The target is a histidine kinase from Campylobacter, possibly one domain of it. Histidine kinases are bacterial signalling proteins that pass signals on by transferring phosphate. The binder is a nanobody, a single small antibody domain that reaches its target mainly through three loops, CDR1, CDR2 and CDR3. Residues are numbered sequentially along each chain as shown.

Target sequence: MQNYRKIALKYLKIGDFNNALIYLSLAYKEKKDEHLLNLISLCEFGLEKEQEAKALLEFYLKHAKSKKMQKDFESVLTLVMFKADIKDEFEDGHALNYRDFLESVKKIGFKKSFENIIFNTKLVIDDKKDFLNFLEELCKNGYEEAALNYIEDIFPHFWDHENFIKLKKQFKGFKGENKAK

Starting nanobody, the first baseline: QVQLVESGGGLVQAGGSLRLSCAASERTFSRYNRGWFRQAPGKEREFVAAISRRGGFTDYADSVKGRFTISRDNNKNTISLQMNSLKPEDTAVYYCAAALLLRQLHNPDGYLHWGQGTQVTVSS

Computed backbone of the complex, before any changes:
């Protein structure tokens, strides 16, 4: 008789995420309990971000008895993993804050600043008005196709579907006004 | 622009093998869970296989277990699907996809990014 869930929990409690992952995977394959997938994700995250994963595990263990808290755990795990991915992008030089981009624009102009980031750097803009202003500057400097790509690539990270459609309409309005002049 | 591009499809006789590949144009896809789906004419898109973002977890549809193997190479931003012992029932357009959460791995609605698909045809 295999009790893979019990074994996985023992490894989780001592912070052995590698062995916990193995036994959670076996438990999932024996009986496909989708809640185990959240713990599998935690273990895989913990192999890379040990301290963050240990904090999340403590949260899970203290609140595991509540069905509401199980849904909250998934949301917290998702947020923490996303923030860690963004932090890694900044540390690896693959992301840049919009404010730092604007400082570059002051020094070397918009075209050179944009050309320095266009292929390898993700520009992070967390305000809707700033994003619209950025799109307007792209169009003014002849980067209309890049502006469309930014709208489509950024949507999953910023806005719900309704706001995405509104943004596309506003962008088309900018193109119409520019051509009329 | 982020894109997923499948390759390796084609025509093969029953019992044969094919290897599908899916390349991502953006390095951030190395942080996504990845999956393969397929759609035969007149049918809904169905789950085939999934692999976690670091490769430590895989899952397969019952219909392909033991015949198909999913793998990933994060240095090349690719995933692959090795398909052995192919059957006429495996004939479909195969799509690769990317998702942030494993919990939705069997549900197409849980995947945010999709490739355009590659045709696999298995003759009897």
């Amino acid at each position: 008789m295999q009790n893979y869930r019990k074994i996985a929990l023992k490894y989780l409690k001592i912070g052995d995420f590698n062995n916990a992952l193995i036994y959670l995977s076996l438990a999932y394959k024996e009986k496909k309990d989708e809640h185990l997938l959240n713990l599998i994700s935690l273990c895989e995250f913990g192999l890379e971000k040990e301290q963050e994963a240990k904090a999340l595990l403590e949260f899970y263990l203290k609140h595991a008895k509540s069905k509401k808290m199980q849904k909250d755990f998934e949301s917290v795990l998702t947020l923490v993993m996303f923030k860690a991915d963004i932090k890694d992008e900044f540390e690896d030089g693959h992301a840049l804050n919009y404010r730092d981009f604007l400082e570059s624009v002051k020094k070397i102009g918009f075209k050179k600043s944009f050309e320095n980031i266009i292929f390898n750097t993700k520009l992070v803009i967390d305000d809707k008005k700033d994003f619209l202003n950025f799109l307007e500057e792209l169009c003014k400097n002849g980067y209309e196709e890049a502006a469309l790509n930014y709208i489509e690539d950024i949507f999953p990270h910023f806005w719900d579907h309704e706001n995405f459609i509104k943004l596309k309409k506003q962008f088309k309005g900018f193109k119409g006004e520019n051509k009329a002049k | 622009q982020v894109q997923l591009v499948e390759s390796g499809g084609g025509l093969v006789q029953a019992g044969g093998s094919l290897r599908l590949s899916c390349a991502a144009s953006e390095r951030t896809f190395s942080r996504y869970n990845r999956g393969w789906f397929r759609q035969a004419p007149g049918k809904e898109r169905e789950f085939v296989a999934a692999i976690s973002r670091r490769g430590g977890f895989t899952d397969y549809a019952d219909s392909v277990k033991g015949r198909f193997t999913i793998s990933r190479d994060n240095n090349k931003n690719t995933i692959s699907l090795q398909m052995n012992s192919l059957k006429p029932e495996d004939t479909a357009v195969y799509y690769c996809a990317a998702a942030l959460l494993l919990r939705q791995l069997h549900n197409p609605d849980g995947y945010l990014h999709w490739g355009q698909g590659t045709q696999v045809t298995v003759s009897s």

The site is mostly helical. It has many acidic residues, among them Glu34, Glu44, Glu48, Glu74, Asp85 and Glu89, and a greasier patch around Tyr28, Leu37 and Ile40. Lys32 adds a positive charge nearby. In the starting model, the binder's Arg31, Arg53, Arg54 and Arg103 face the acids, while its Phe57 and Leu102 meet the greasy patch.

Nothing here is measured: the structures are modelled, and each verdict on binding rests on a computed judgement of the interface. Each trial changes the baseline, which is replaced only when a variant is predicted to bind better.

## Trial 1: G55W

Problem: Gly55 sits in the binder's CDR2, where its backbone hydrogen-bonds to the target's Glu44. The change puts a large aromatic side chain there. Is the predicted effect of G55W on affinity positive, negative or null?

Solution: Negative, by prediction, so the baseline stays. Trp55 keeps the backbone bond and packs against the target's Leu21, Ile22, Ser25, Glu44 and Leu47, but the pose shifts and the binder's Gly56 loses its own backbone bond to Glu44. More contact does not mean a better prediction here; perhaps the side chain is simply too bulky for this position.

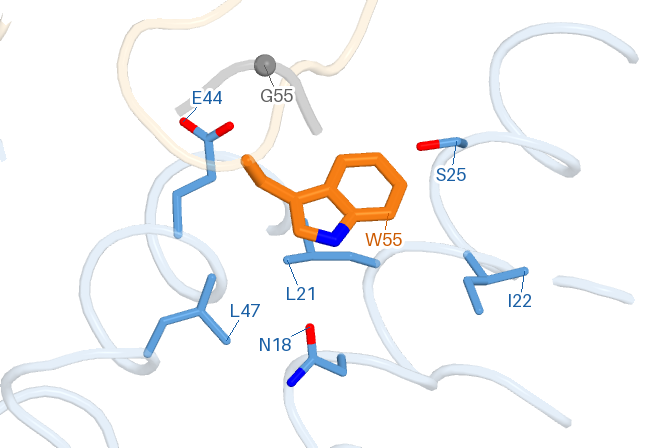
G55W, with the old side chain in gray, the new one in orange and target residues including Leu21, Ile22, Ser25, Glu44 and Leu47 in blue. Each close-up shows one of several predicted models, with close polar atoms joined by dashes; the text counts only contacts that most of the models share.

## Trial 2: L102D

Problem: Leu102, in the binder's CDR3, packs against the target's Leu37. The change swaps a greasy side chain for a negatively charged one. What is the predicted binding consequence of L102D?

Solution: Strongly reduced binding is predicted, and the baseline stays. The model no longer settles on a trustworthy arrangement, so there are no new contacts to interpret. A likely reason is that a charged aspartate is a poor partner for greasy Leu37.

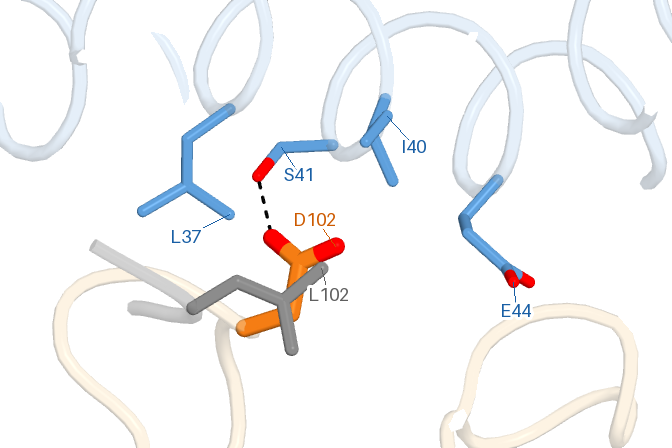
L102D, drawn with the target's Leu37, Ile40, Ser41 and Glu44.

## Trial 3: L100R

Problem: Leu100, also in the binder's CDR3, has no steady contact with the target. The change gives it a long, positively charged side chain. Claim: L100R and the baseline are predicted to bind about equally. True or false?

Solution: False; the variant is predicted to bind better, and L100R joins the baseline. In a shifted pose, Arg100 forms a salt bridge with the target's Asp85 and both packs on and hydrogen-bonds to His157. The binder's Arg54 also gains packing on the target's Leu47. The added positive charge probably suits this acidic surface.

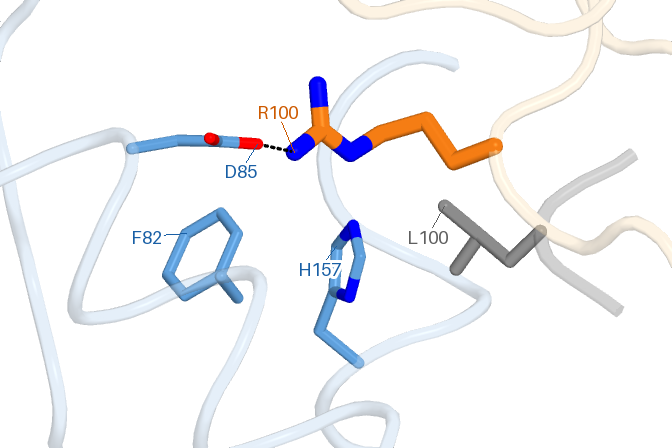
L100R, drawn with the target's Phe82, Asp85 and His157.

## Trial 4: L105V

Problem: Leu105 lies further along the binder's CDR3 and has no steady contact with the target. The change trims it to a slightly smaller greasy residue. Is L105V predicted to be a poorer binder than the baseline?

Solution: No, a better one by prediction, so L105V is carried forward alongside L100R. Yet Val105 touches nothing on the target either, and the one recorded difference is a loss: the binder's Arg54 no longer packs on the target's Leu47. The contacts do not explain the predicted gain.

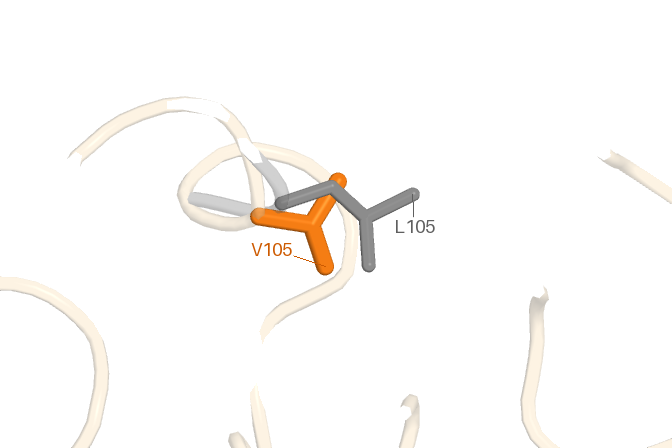
L105V, with no target residue close enough to be drawn.

## Trial 5: R31L

Problem: Arg31, in the binder's CDR1, packs on the target's Asp85 and forms salt bridges with Asp85 and Glu89. The change replaces it with an uncharged, greasy side chain. Is the predicted effect of R31L on affinity positive, negative or null?

Solution: Negative, by prediction; the baseline stays. Leu31 still packs on Asp85, but both salt bridges are gone. The loss of positive charge opposite two acids is the likely reason.

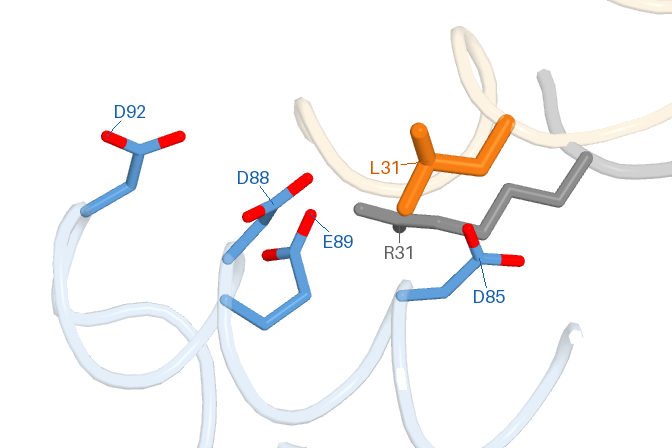
R31L, drawn with the target's Asp85, Asp88, Glu89 and Asp92.

## Trial 6: F57L

Problem: Phe57, in the binder's CDR2, packs on the target's Tyr28, Leu37 and Ile40. The change keeps the position greasy but removes the aromatic ring. What does the model predict for binding with F57L?

Solution: Much weaker binding is predicted, so the baseline stays. The pose shifts, and Leu57 packs on the target's Ser25, Tyr28 and Lys29, losing Leu37 and Ile40. Elsewhere, the binder's Arg27 leaves the target's His94, and Arg31 loses its packing on Asp85 and its salt bridge with Glu89. Leucine probably cannot replace the broad aromatic ring.

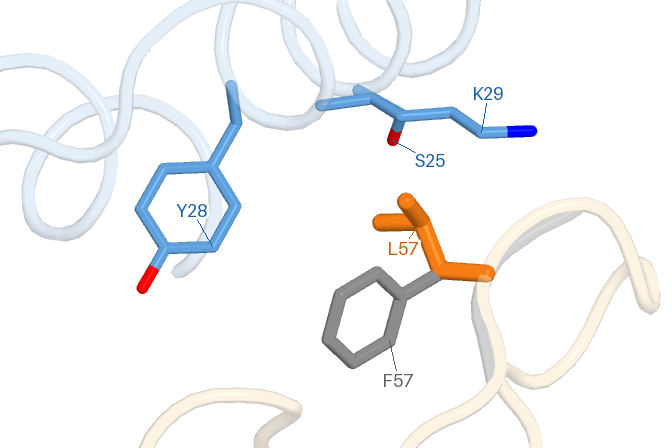
F57L, drawn with the target's Ser25, Tyr28 and Lys29.

## Trial 7: S52P

Problem: Ser52, in the binder's CDR2, hydrogen-bonds to the target's Glu44. The change brings in proline, which is rigid and has no polar side-chain group. Claim: S52P and the baseline are predicted to bind about equally. True or false?

Solution: False; the variant is predicted to bind far worse, and the baseline stays. No reliable pose emerges, so the new contacts cannot be read. Proline's nonpolar side chain and its rigidity may both count against it.

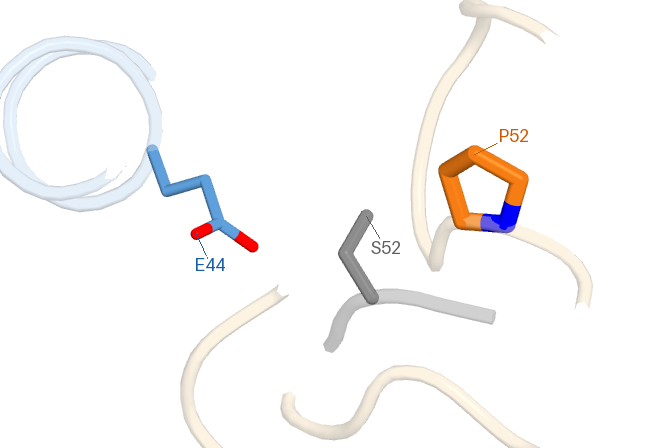
S52P, drawn with the target's Glu44.

## Trial 8: F57M

Problem: The binder's Phe57 is tested again, still packing on the target's Tyr28, Leu37 and Ile40. This change brings in a long, flexible, greasy side chain. Is F57M expected to be a poorer binder than the baseline?

Solution: Yes, much poorer by prediction, and the baseline stays. Met57 keeps Tyr28 and Ile40 but loses Leu37. As the pose shifts, the binder's Arg31 loses its salt bridge with Glu89, Arg53 loses its own with Asp85, and His106 leaves Tyr28. Greasiness alone seems not to be enough without the ring.

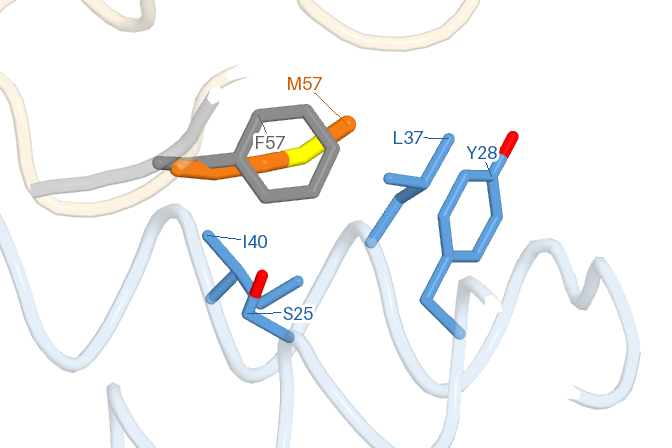
F57M, drawn with the target's Ser25, Tyr28, Leu37 and Ile40.

## Trial 9: R103E

Problem: Arg103, in the binder's CDR3, packs on the target's Glu34, Asn38 and Glu74 and forms salt bridges with both glutamates. The change reverses its charge. Is the predicted effect of R103E positive, negative or null?

Solution: Negative, by prediction; the baseline stays. Glu103 packs on the target's Leu37 and sits near Glu74, a like charge, while the binder's Leu112 gains packing on the target's Glu152. Losing the positive charge that paired with two acids is the likely cause.

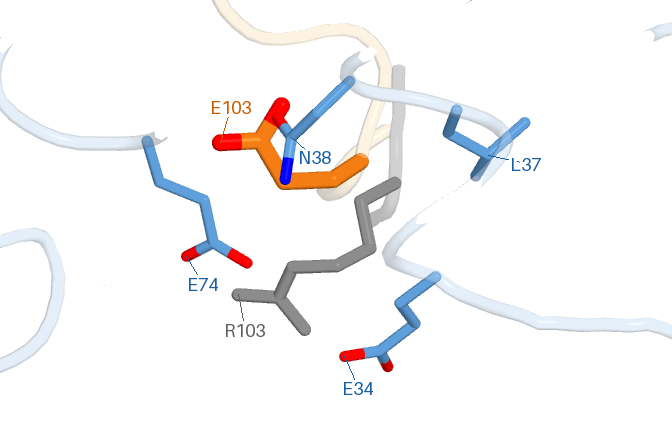
R103E, drawn with the target's Glu34, Leu37, Asn38 and Glu74.

## Trial 10: R103L

Problem: The binder's Arg103 again starts from its salt bridges with the target's Glu34 and Glu74. This change removes the charge rather than reversing it. How is binding predicted to respond to R103L?

Solution: Binding is predicted to fall sharply, so the baseline stays. Leu103 packs only on Glu74. The binder's Arg54 gains packing on the target's Leu47, while His106 leaves Tyr28. Loss of the positive charge again fits, but the contacts do not explain why leucine is predicted to do worse than glutamate.

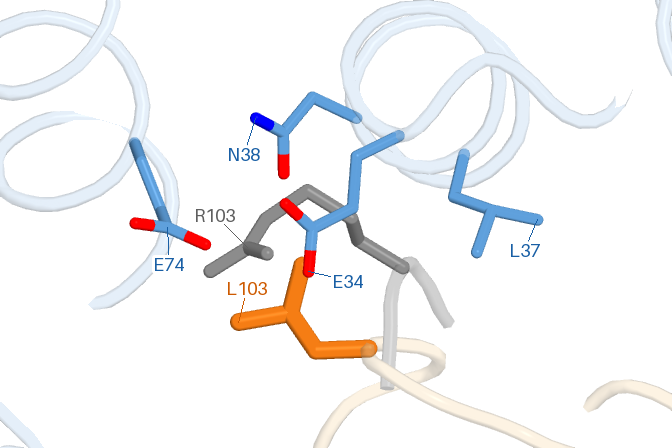
R103L, drawn with the target's Glu34, Leu37, Asn38 and Glu74.

## Trial 11: D59P

Problem: Asp59, in the binder's CDR2, forms a salt bridge with the target's Lys32. The change substitutes an uncharged proline. Claim: D59P and the baseline are predicted to bind about equally. True or false?

Solution: False; the variant is predicted to bind worse, and the baseline stays. Pro59 has no steady contact with the target. Three gains elsewhere do not rescue the prediction: the binder's Arg54 packs on Leu47, Phe57 on Ser25, and His106 hydrogen-bonds to Tyr28. The lost pairing of opposite charges is the likely reason.

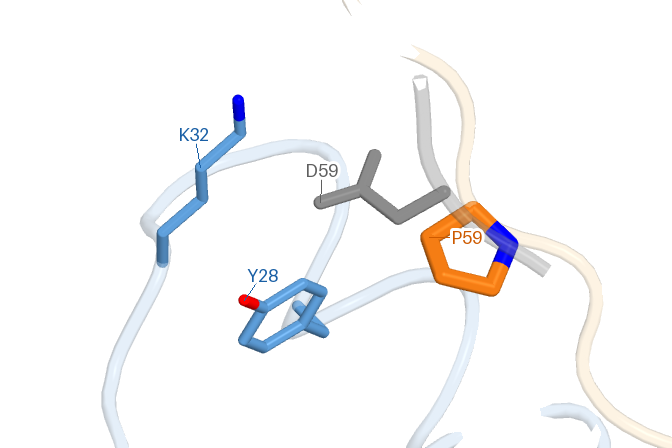
D59P, drawn with the target's Tyr28 and Lys32.

## Trial 12: F57V

Problem: The binder's Phe57 and its packing on the target's Tyr28, Leu37 and Ile40 come up once more. This change brings in a small, branched, greasy residue. Is F57V predicted to be a poorer binder than the baseline?

Solution: Yes, far poorer by prediction, and the baseline stays. Val57 keeps Tyr28 and Ile40 but not Leu37. The pose shifts, and the binder's Arg31 trades Glu89 for Glu48 while Arg53 loses its salt bridge with Asp85. Valine is probably too small to fill the ring's place.

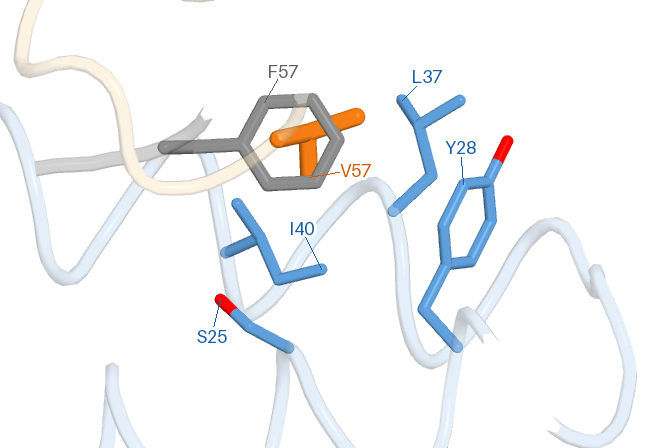
F57V, drawn with the target's Ser25, Tyr28, Leu37 and Ile40.

## Trial 13: L102W

Problem: The binder's Leu102 now packs on the target's Leu37 and Ile40. The change keeps a greasy character but adds a much larger aromatic side chain. Is the predicted effect of L102W positive, negative or null?

Solution: Strongly negative, by prediction; the baseline stays. Trp102 packs on Tyr28 and Ile40, hydrogen-bonds to Tyr28 and makes a backbone bond to Glu44, but loses Leu37. The pose shifts, and the binder's Arg53 loses Met81 and its salt bridge with Asp85. Tryptophan may simply be too large here.

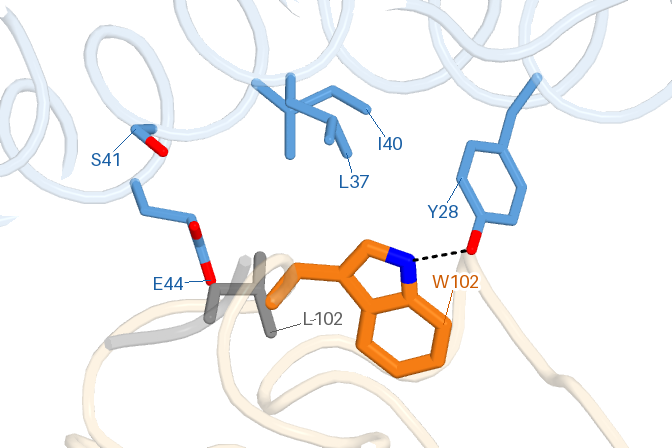
L102W, drawn with the target's Tyr28, Leu37, Ile40, Ser41 and Glu44.

## Trial 14: R53Y

Problem: Arg53, in the binder's CDR2, packs on the target's Met81 and forms a salt bridge with Asp85. The change gives up the charge for a polar aromatic ring. What is the predicted binding consequence of R53Y?

Solution: Essentially unaltered binding is predicted, and the baseline is kept. Tyr53 packs on Glu44 and Met81, its backbone bonds to Glu44, and its side chain bonds to the backbone of Phe45. These contacts plausibly offset the lost salt bridge.

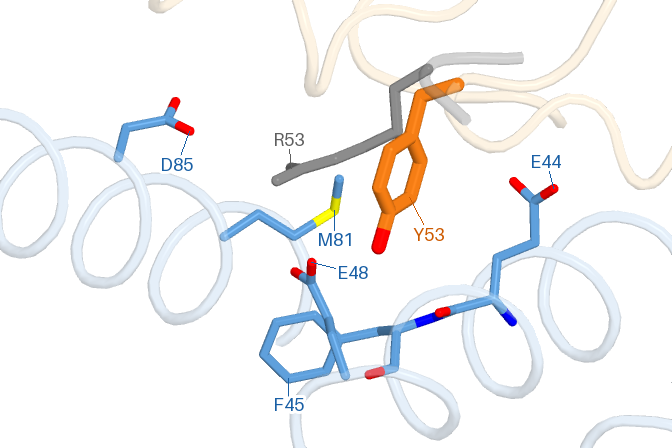
R53Y, drawn with the target's Glu44, Phe45, Glu48, Met81 and Asp85.

## Trial 15: G55N

Problem: The binder's Gly55 returns, with its backbone bond to the target's Glu44. This change adds a modest polar side chain. Claim: G55N and the baseline are predicted to bind about equally. True or false?

Solution: False; the variant is predicted to bind far worse, and the baseline stays. The model gives no dependable pose, so the contacts cannot say why. Any side chain here may be unwelcome.

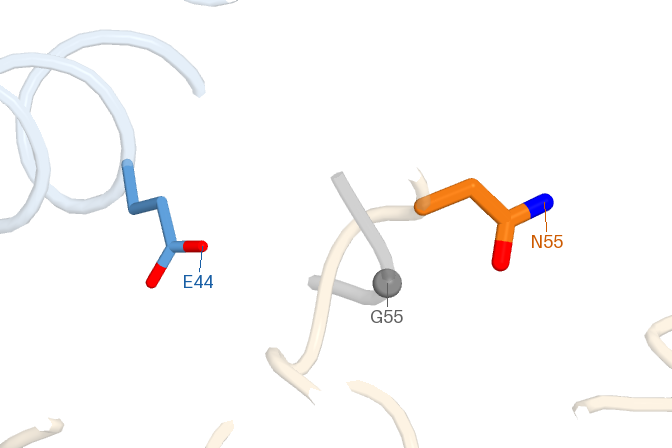
G55N, drawn with the target's Glu44.

## The best design

The best design by prediction is the starting nanobody with L100R and L105V, computed to bind far better than the start.

Final sequence: QVQLVESGGGLVQAGGSLRLSCAASERTFSRYNRGWFRQAPGKEREFVAAISRRGGFTDYADSVKGRFTISRDNNKNTISLQMNSLKPEDTAVYYCAAARLLRQVHNPDGYLHWGQGTQVTVSS

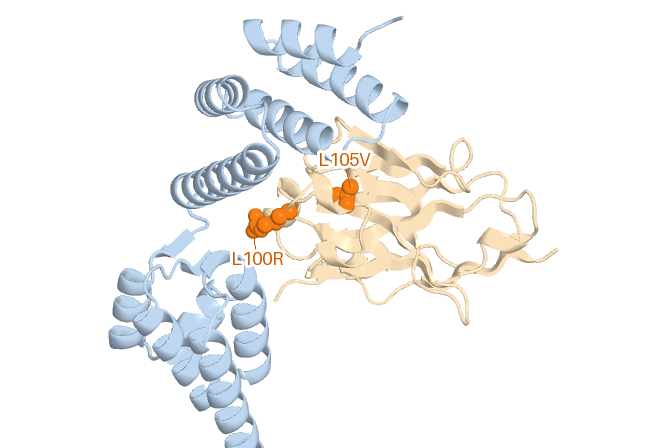
The whole final complex, with the target in pale blue, the binder in pale orange and the changed side chains, L100R and L105V, as orange spheres.

## What this target wants from a binder

The predictions favor positive charge facing the acids. Arg31 and Arg103 are both predicted to be worth keeping, though Arg53 can become tyrosine at no clear predicted cost. Asp59, opposite the target's Lys32, is favored over proline.

The greasy patch favors an exact fit: phenylalanine at 57, where leucine, methionine and valine are all predicted to fall far behind, and leucine at 102, where aspartate and tryptophan are too. Near Glu44, the predictions favor glycine at 55 and serine at 52 over the replacements tried.

L100R and L105V are both predicted to help, but for less certain reasons. In the final model, Arg100 sits near the target's Lys122, a like charge, rather than keeping its salt bridge with Asp85, and Val105 has no steady contact. The predictions advise against removing well-placed charges, putting negative charge into the greasy patch, and assuming that a bulkier side chain with more contacts improves the predicted binding.